# A nanobody interface with ribosomal protein uS10

Target, small ribosomal subunit protein uS10: MAGQKIRIRLKAYDHEAIDASARKIVETVTRTGARVVGPVPLPTEKNVYCVIRSPHKYKDSREHFEMRTHKRLIDILDPTPKTVDALMRIDLPASVDVNIQ

Starting nanobody (VHH): QVQLQESGGGLEQAGDSLRLSCAASGLTFSGYSTGWFRQAPGKEREFVAYIMGSSGTTYYTNSVKGRFTISRDNAKNTVYLQMNSLKPEDTAVYYCARPGSRSGNFLMSRLDYWGQGTQVTVSS

Modelled complex:
Amino acid sequence: MAGQKIRIRLKAYDHEAIDASARKIVETVTRTGARVVGPVPLPTEKNVYCVIRSPHKYKDSREHFEMRTHKRLIDILDPTPKTVDALMRIDLPASVDVNIQ
Amino acid sequence: QVQLQESGGGLEQAGDSLRLSCAASGLTFSGYSTGWFRQAPGKEREFVAYIMGSSGTTYYTNSVKGRFTISRDNAKNTVYLQMNSLKPEDTAVYYCARPGSRSGNFLMSRLDYWGQGTQVTVSS
């Protein structure tokens, strides 16, 4: 256990959901006595899409919208067995993608 | 058909050893995190052991650390749980589980594939 690191990457389109999820992870881990670094925002991924909102006889009625993927990084230092058990039990919204290294 | 199948459970005496196997059909363990969980009557399913995808880093719940060992044999597409120094408290149905993606998620709510379970009973 000592000297190990668990790295958690969160991704979501909803910044409120990702920040709430990050807070939940940090609070849970801190209660088990492990040290936490973060949450650190990572560069936001942006995808821009061009769509026609409705059938229209003028081509200049196109619309653009963007999807932003928010990212957070959380490092957990020296996790204990209690830390891992608590993480296993956390339930996060399905809209938040969780990658644990 | 996609499934995980546990085997190796049985009746043991305290102090004995037992090895559980989790074989997969229709899916692979290579590169995926995998874990063992257990559920005693009237209790919630709990984490026992977990092995991270490509890193192979292992994690254990406090009550089994030093006694149980999780391992993965990618060539046989099988995950094992070696249980040494068994105690009556280890009595439970043991399940293996794997997430749907290689992203290494070990949240119990995100494990998409579960086996049917194998009973382990340890008498004093």
């Amino acid at each position: 256990m000592a000297g190990q690191k668990i790295r958690i990457r969160l991704k979501a389109y909803d910044h409120e959901a990702i920040d709430a999820s990050a807070r939940k992870i940090v609070e849970t881990v801190t209660r088990t006595g492990a040290r936490v670094v973060g949450p650190v925002p990572l560069p936001t991924e942006k995808n821009v899409y061009c769509v026609i909102r409705s059938p229209h006889k003028y081509k200049d009625s196109r619309e653009h919208f963007e999807m932003r993927t928010h990212k957070r990084l959380i490092d957990i230092l020296d996790p204990t067995p209690k830390t891992v058990d608590a993480l296993m039990r956390i339930d996060l919204p399905a809209s938040v993608d969780v990658n644990i290294q | 058909q996609v499934q995980l199948q546990e085997s190796g459970g049985g009746l043991e005496q305290a102090g004995d050893s037992l090895r559980l196997s989790c074989a997969a059909s229709g899916l692979t363990f290579s590169g995926y995190s995998t874990g063992w969980f257990r559920q005693a009557p009237g209790k919630e399913r709990e984490f026992v052991a977990y092995i991270m995808g490509s890193s192979g880093t292992t994690y254990y719940t406090n009550s089994v650390k030093g006694r149980f060992t999780i391992s993965r044999d990618n060539a046989k597409n099988t995950v094992y749980l070696q249980m040494n120094s068994l105690k009556p408290e280890d009595t439970a149905v043991y399940y293996c589980a794997r997430p749907g993606s290689r992203s290494g998620n070990f949240l119990m709510s995100r494990l998409d594939y579960w086996g049917q379970g194998t009973q382990v009973t340890v008498s004093s």

Numbering is sequential along each chain, with no antibody scheme. The site on uS10 spans a helix carrying V84, L87, M88 and R89, a loop around L92 and P93, the strand from D97 to Q101, and nearby I6. The nanobody's framework rests against the helix, CDR2 reaches from helix to strands, and CDR3 meets helix, loop and strand. All structures and effects described here are predictions from modelling, and none has been checked by experiment.

Each step mutates the parent sequence, meaning the best design so far.

## CDR3 and CDR2 across the site

Step 1 is N105I in CDR3, where the asparagine lies against target V98 and hydrogen-bonds to its backbone. The modelled interaction gets weaker. Isoleucine still touches V98, but its side chain cannot form the bond, which may explain the loss in this setting.

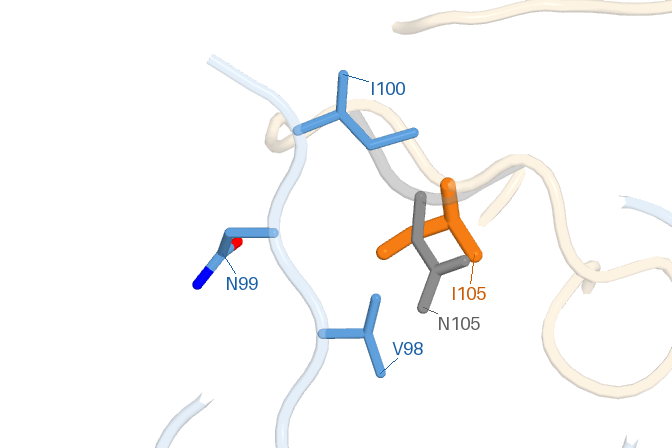
N105I beside target V98, N99 and I100, with the old side chain gray, the new one orange and target residues blue. Each close-up shows one of several predicted models, with close polar atoms joined by dashes; the text follows the consensus of the predictions, so the two can differ.

Step 2, R110I, replaces a CDR3 arginine that hydrogen-bonds to the backbone of target L92, P93 and V96. The predicted interaction is far weaker, and the nanobody has no reliable placement. The loop's carbonyls probably need a hydrogen-bond donor, which an isoleucine side chain lacks.

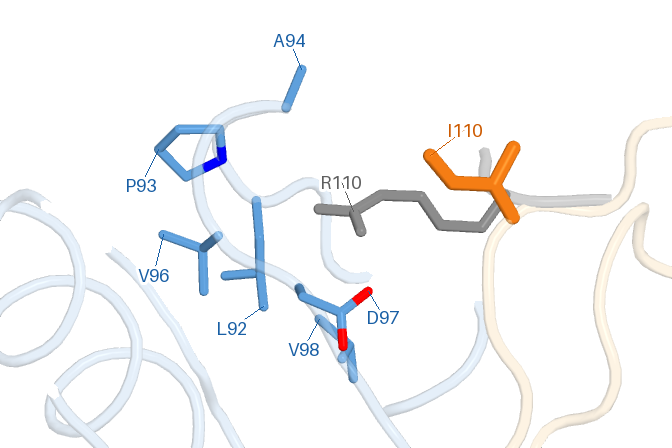
R110I laid onto the earlier design's pose, with target L92, P93, A94, V96, D97 and V98.

Step 3 is Y50M+F106V. Y50 in CDR2 contacts target M88, while F106 in CDR3 sits against L87, M88 and I100. The modelled interaction weakens sharply, with no dependable pose. Shrinking both residues may leave this hydrophobic patch poorly covered, though their effects cannot be separated.

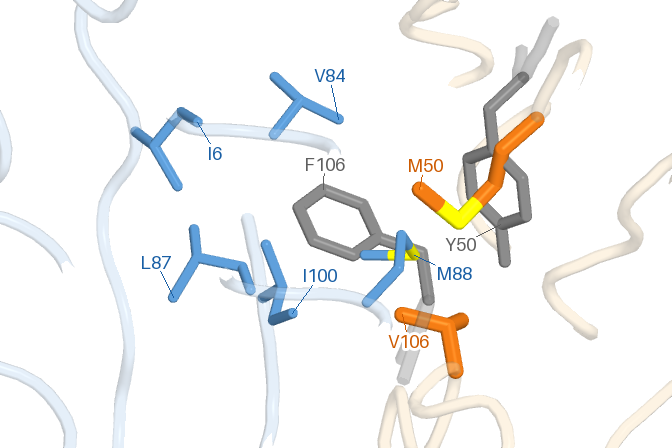
Y50M+F106V with target I6, V84, L87, M88 and I100.

Step 4, S103H+R110K, changes a CDR3 serine that only grazes target V98, N99 and I100, along with the loop-binding arginine. The result is a weaker modelled interaction. H103 meets N99 and forms a backbone hydrogen bond with I100. K110 keeps the bonds to P93 and V96 but loses L92, and the salt bridge from binder E44 to target R89 disappears. Lysine may be an incomplete substitute for arginine's branched head group, but either mutation could be responsible.

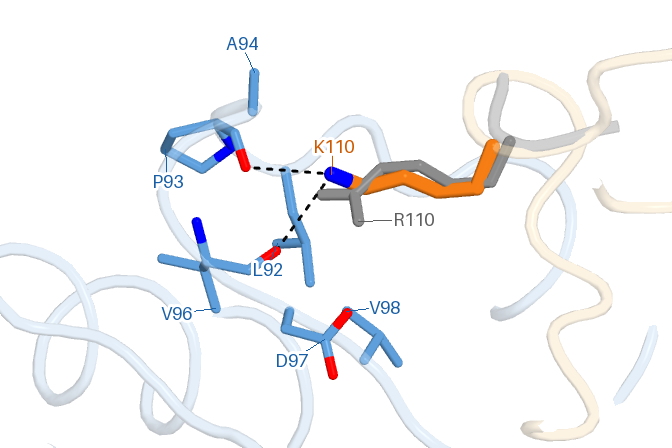
R110K with target L92, P93, A94, V96, D97 and V98.

Step 5, Y50N, removes the ring that rests on target M88. Predicted binding weakens. N50 makes no lasting target contact, and binder F47 loses target D85, suggesting that a short polar residue cannot fill this space.

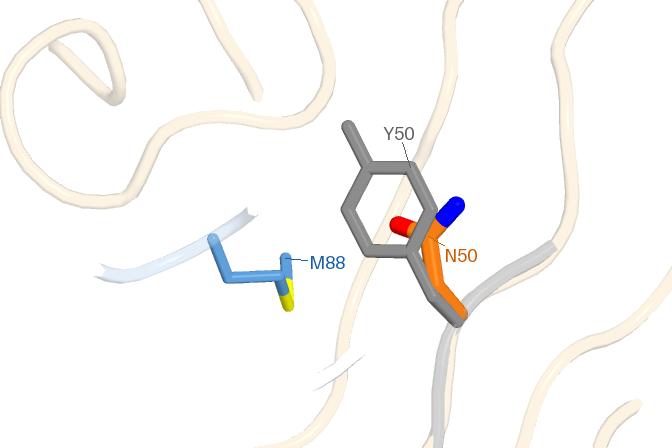
Y50N with target M88.

Step 6 is Y59V+F106W. Y59 in CDR2 covers target I6 and V84, and F106 contacts L87, M88 and I100. The modelled interaction becomes much weaker, and the pose is uncertain. Tryptophan may crowd the patch, valine may leave a gap, or both.

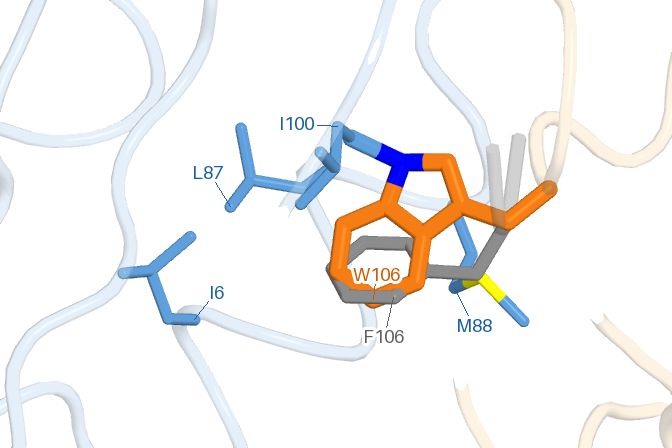
F106W with target I6, L87, M88 and I100.

Step 7, S103Q+F106L, changes the serine skimming the target strand and the phenylalanine on L87, M88 and I100. The modelled interaction gets stronger, and this pair replaces the starting design as the parent sequence. Q103 rests against target N99, while L106 keeps M88 and I100 and trades L87 for I6. Glutamine's reach or leucine's shape could account for the gain, since neither is tested alone.

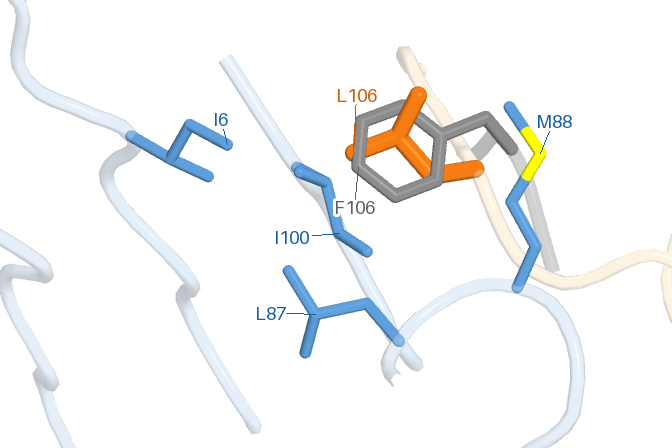
F106L with target I6, L87, M88 and I100.

## CDR3 from the target strand to the loop

Step 8, N105F, replaces the amide bonded to the backbone of target V98. The modelled interaction is far weaker. F105 touches target I8, L87, V98 and I100, but binder G104 loses its backbone bond to I100, Q103 takes one up, and L106 leaves I6. The ring seems to displace its neighbours, so broader contact need not mean a better fit.

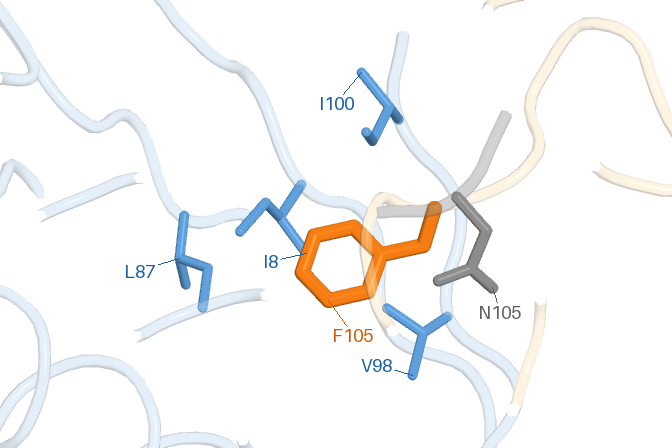
N105F with target I8, L87, V98 and I100.

Step 9 tries N105Y at the same V98-bonded asparagine. Predicted binding falls steeply. Tyrosine lies against V98 without the hydrogen bond, although binder Q103 gains one to target N99. Aromatic bulk appears unsuitable, but these contacts do not explain the size of the loss.

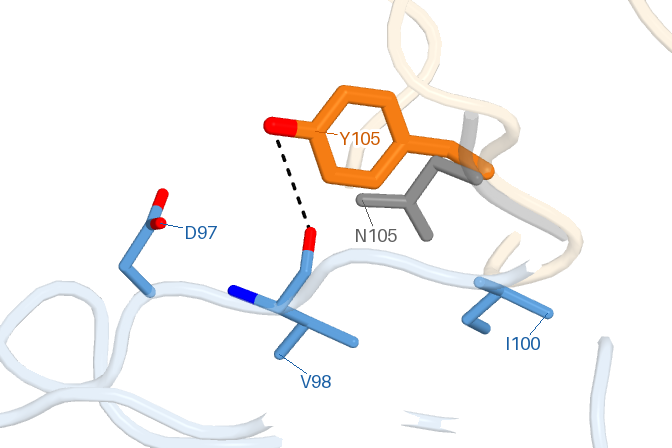
N105Y with target D97, V98 and I100.

Step 10 is L106Y, at the leucine lodged among target I6, M88 and I100. A much weaker modelled interaction follows, with no trustworthy pose. Phenylalanine is accommodated in the starting design, so the difficulty may be the extra length and polarity of the hydroxyl.

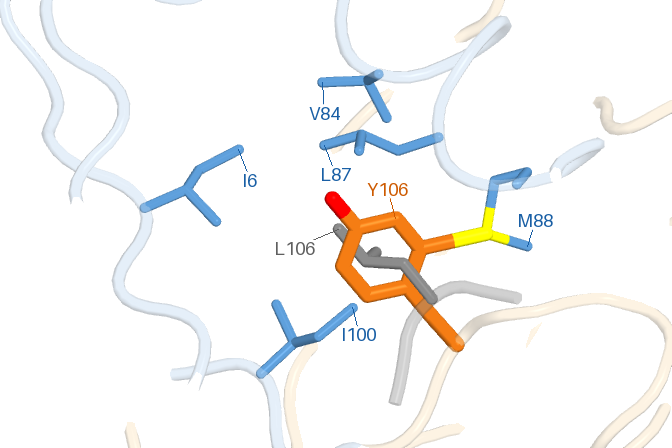
L106Y with target I6, V84, L87, M88 and I100.

Step 11, S109L, changes a serine that hydrogen-bonds to target D91 in the parent sequence. The modelled interaction weakens. Leucine touches D91 without bonding, and binder M108 loses its packing against target M88. The acidic side chain probably prefers a hydroxyl neighbour to a hydrocarbon.

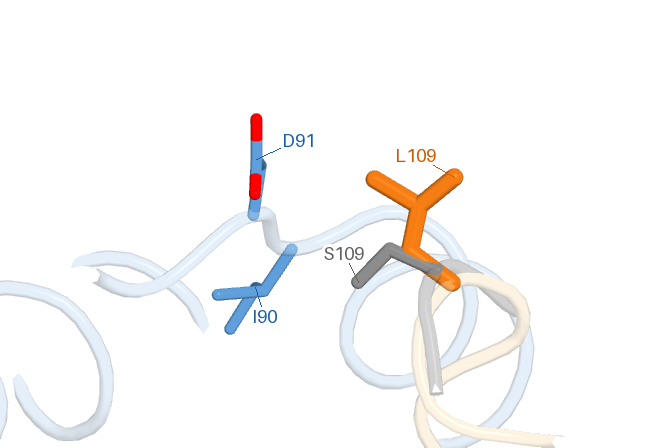
S109L with target I90 and D91.

## CDR2 and the strand-facing stretch of CDR3

Step 12 is T58I, at a CDR2 threonine with no persistent target contact. The modelled interaction strengthens, and T58I joins S103Q+F106L in the parent sequence. I58 also stays clear of the target, while the backbone of framework R45 gains a hydrogen bond to target R89. Any benefit is presumably indirect, as local contacts do not explain it.

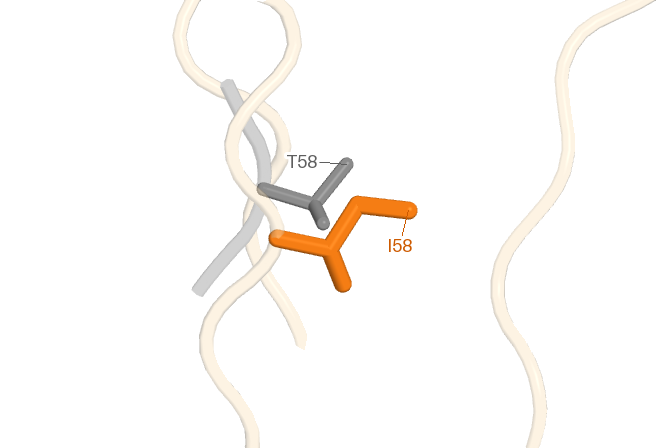
T58I, with no target residue close enough to be drawn.

Step 13 is Y59R+L106G. Y59 now lies against target I6, P79 and V84, and L106 against I6, M88 and I100. Predicted binding is far weaker, and no convincing complex emerges. Both mutations take hydrophobic cover from the area around I6, a plausible cause that cannot be assigned to either alone.

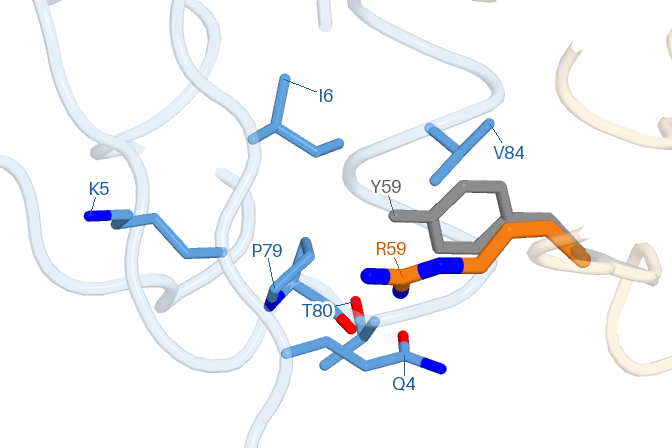
Y59R laid onto the earlier design's pose, with target Q4, K5, I6, P79, T80 and V84.

Step 14 is S54Y+G104F. S54 only brushes target Q101, while G104 pairs backbone to backbone with I100. The modelled interaction weakens greatly. Y54 finds no stable contact. F104 keeps the backbone bond and leans on I100 and Q101, yet binder N105, L106 and S109 lose their respective links to V98, I6 and D91. Bulk at 104 may shift CDR3, though S54Y could contribute.

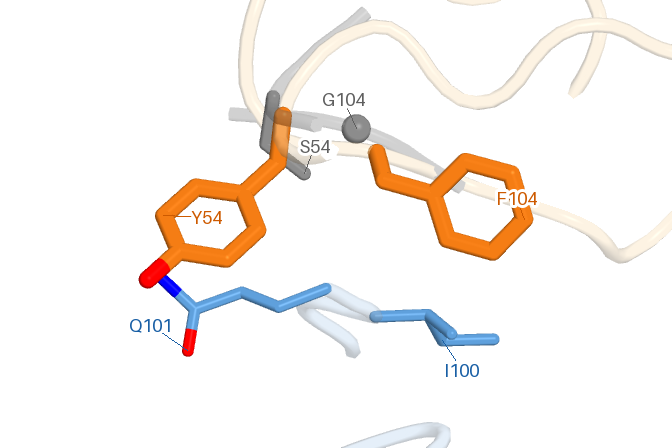
S54Y+G104F with target I100 and Q101.

Step 15, G104R, changes only the glycine paired with target I100. The interaction comes out weaker in the model. Arginine loses that bond and merely skims D97 and V98. Binder N105 again loses its bond to V98, and L106 moves from I6 to L87. Both substitutions suggest that glycine's size or flexibility helps seat this stretch.

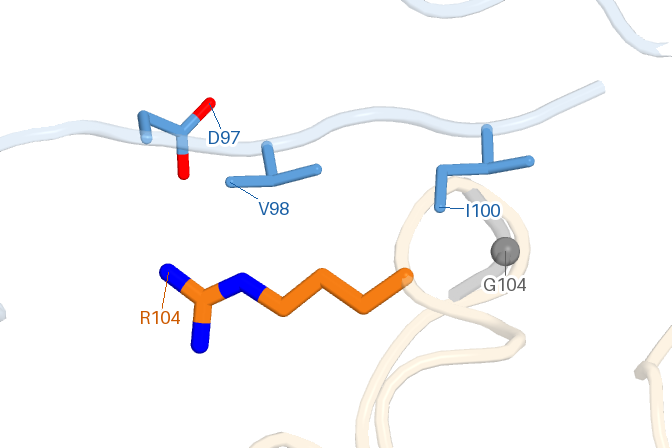
G104R with target D97, V98 and I100.

Step 16 repeats N105I in the current parent sequence, where the asparagine still bonds to target V98. The modelled interaction is essentially unchanged, and the mutation is not kept. I105 hardly reaches V98, but the binder's G104 backbone gains a bond to N99, and L106 exchanges I6 for V84 and L87. These adjustments may offset the missing bond, so the cost seen in step 1 appears to depend on the surrounding sequence.

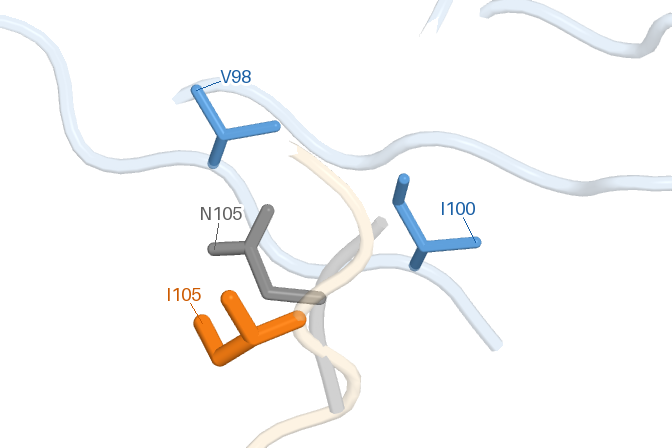
N105I with target V98 and I100.

## Around target M88 and I100

Step 17 is Y50W, at the tyrosine resting on target M88. The modelled interaction grows stronger, and Y50W enters the parent sequence. Tryptophan keeps the M88 contact, while binder N105 gains a backbone bond with target I100 and M52 loses touch with that residue. A broader ring may cover the methionine better, consistent with the loss on shortening this side chain to asparagine.

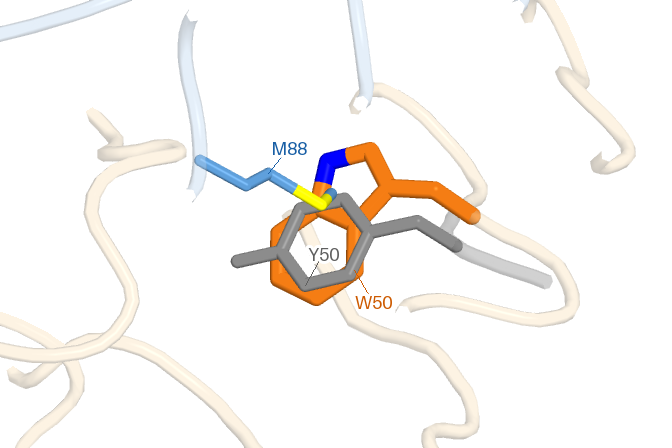
Y50W with target M88.

Step 18, L106D, replaces the leucine contacting target I6, M88 and I100. Predicted binding drops sharply, leaving no credible pose. Burying a carboxylate among nonpolar side chains probably costs it water without offering a partner in return.

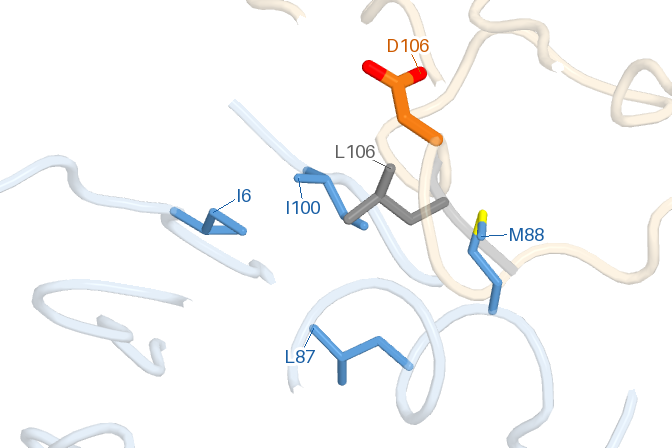
L106D with target I6, L87, M88 and I100.

Step 19 is N105V, where the asparagine now bonds to the backbones of target V98 and I100. The modelled interaction gets weaker. Valine loses both links and only grazes I100, and binder Q103 loses its bond to N99. The amide likely helps hold CDR3 along the strand, and the parent sequence stays as it is.

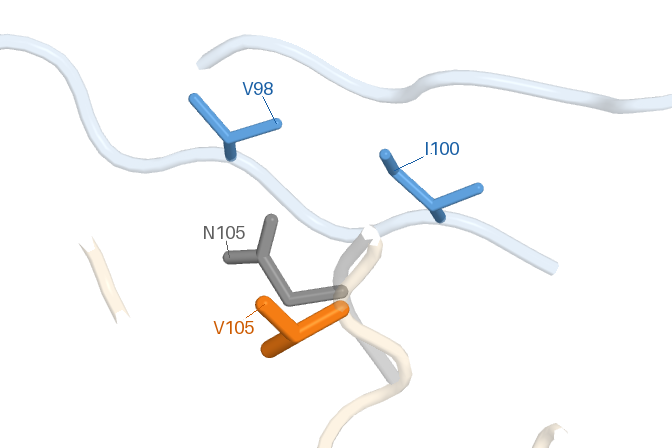
N105V with target V98 and I100.

## The whole interface

The best design carries Y50W+T58I+S103Q+F106L, and its modelled interaction is far stronger than that of the starting nanobody, with a confidently predicted interface.

Final sequence: QVQLQESGGGLEQAGDSLRLSCAASGLTFSGYSTGWFRQAPGKEREFVAWIMGSSGTIYYTNSVKGRFTISRDNAKNTVYLQMNSLKPEDTAVYYCARPGSRQGNLLMSRLDYWGQGTQVTVSS

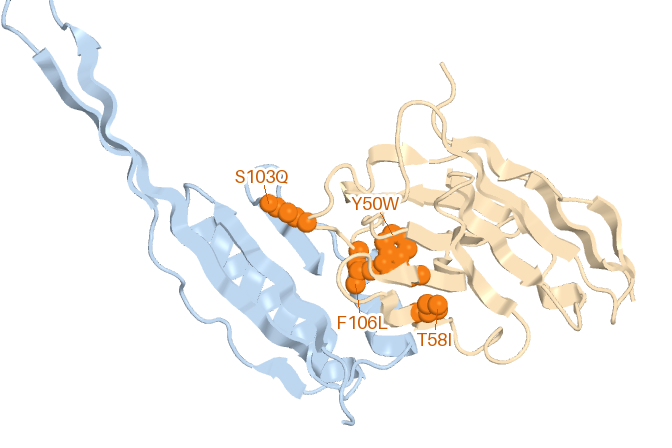
The final complex, with the target pale blue, the binder pale orange and the side chains that differ from the start as orange spheres.

The predictions favor a binder that covers the hydrophobic surface around target I6, V84, M88 and I100. At binder position 106 they favor a nonpolar residue of moderate size, with leucine doing best in combination with Q103. Position 50 suits a large aromatic, especially tryptophan. Y59 and framework F37 and F47 complete this cover, and E44 pairs with target R89, although none of these is tested alone. Isoleucine is favored over threonine at 58 without a direct contact.

Around that core, the predictions favor hydrogen bonding, much of it to the target's backbone: glycine at 104 and asparagine at 105 along the strand, serine at 109 beside D91, and arginine at 110 against L92, P93 and V96. They argue against tyrosine or aspartate at 106, a short polar residue at 50, bulk at 104, aromatics at 105, and hydrophobic replacements for the donors at 109 and 110.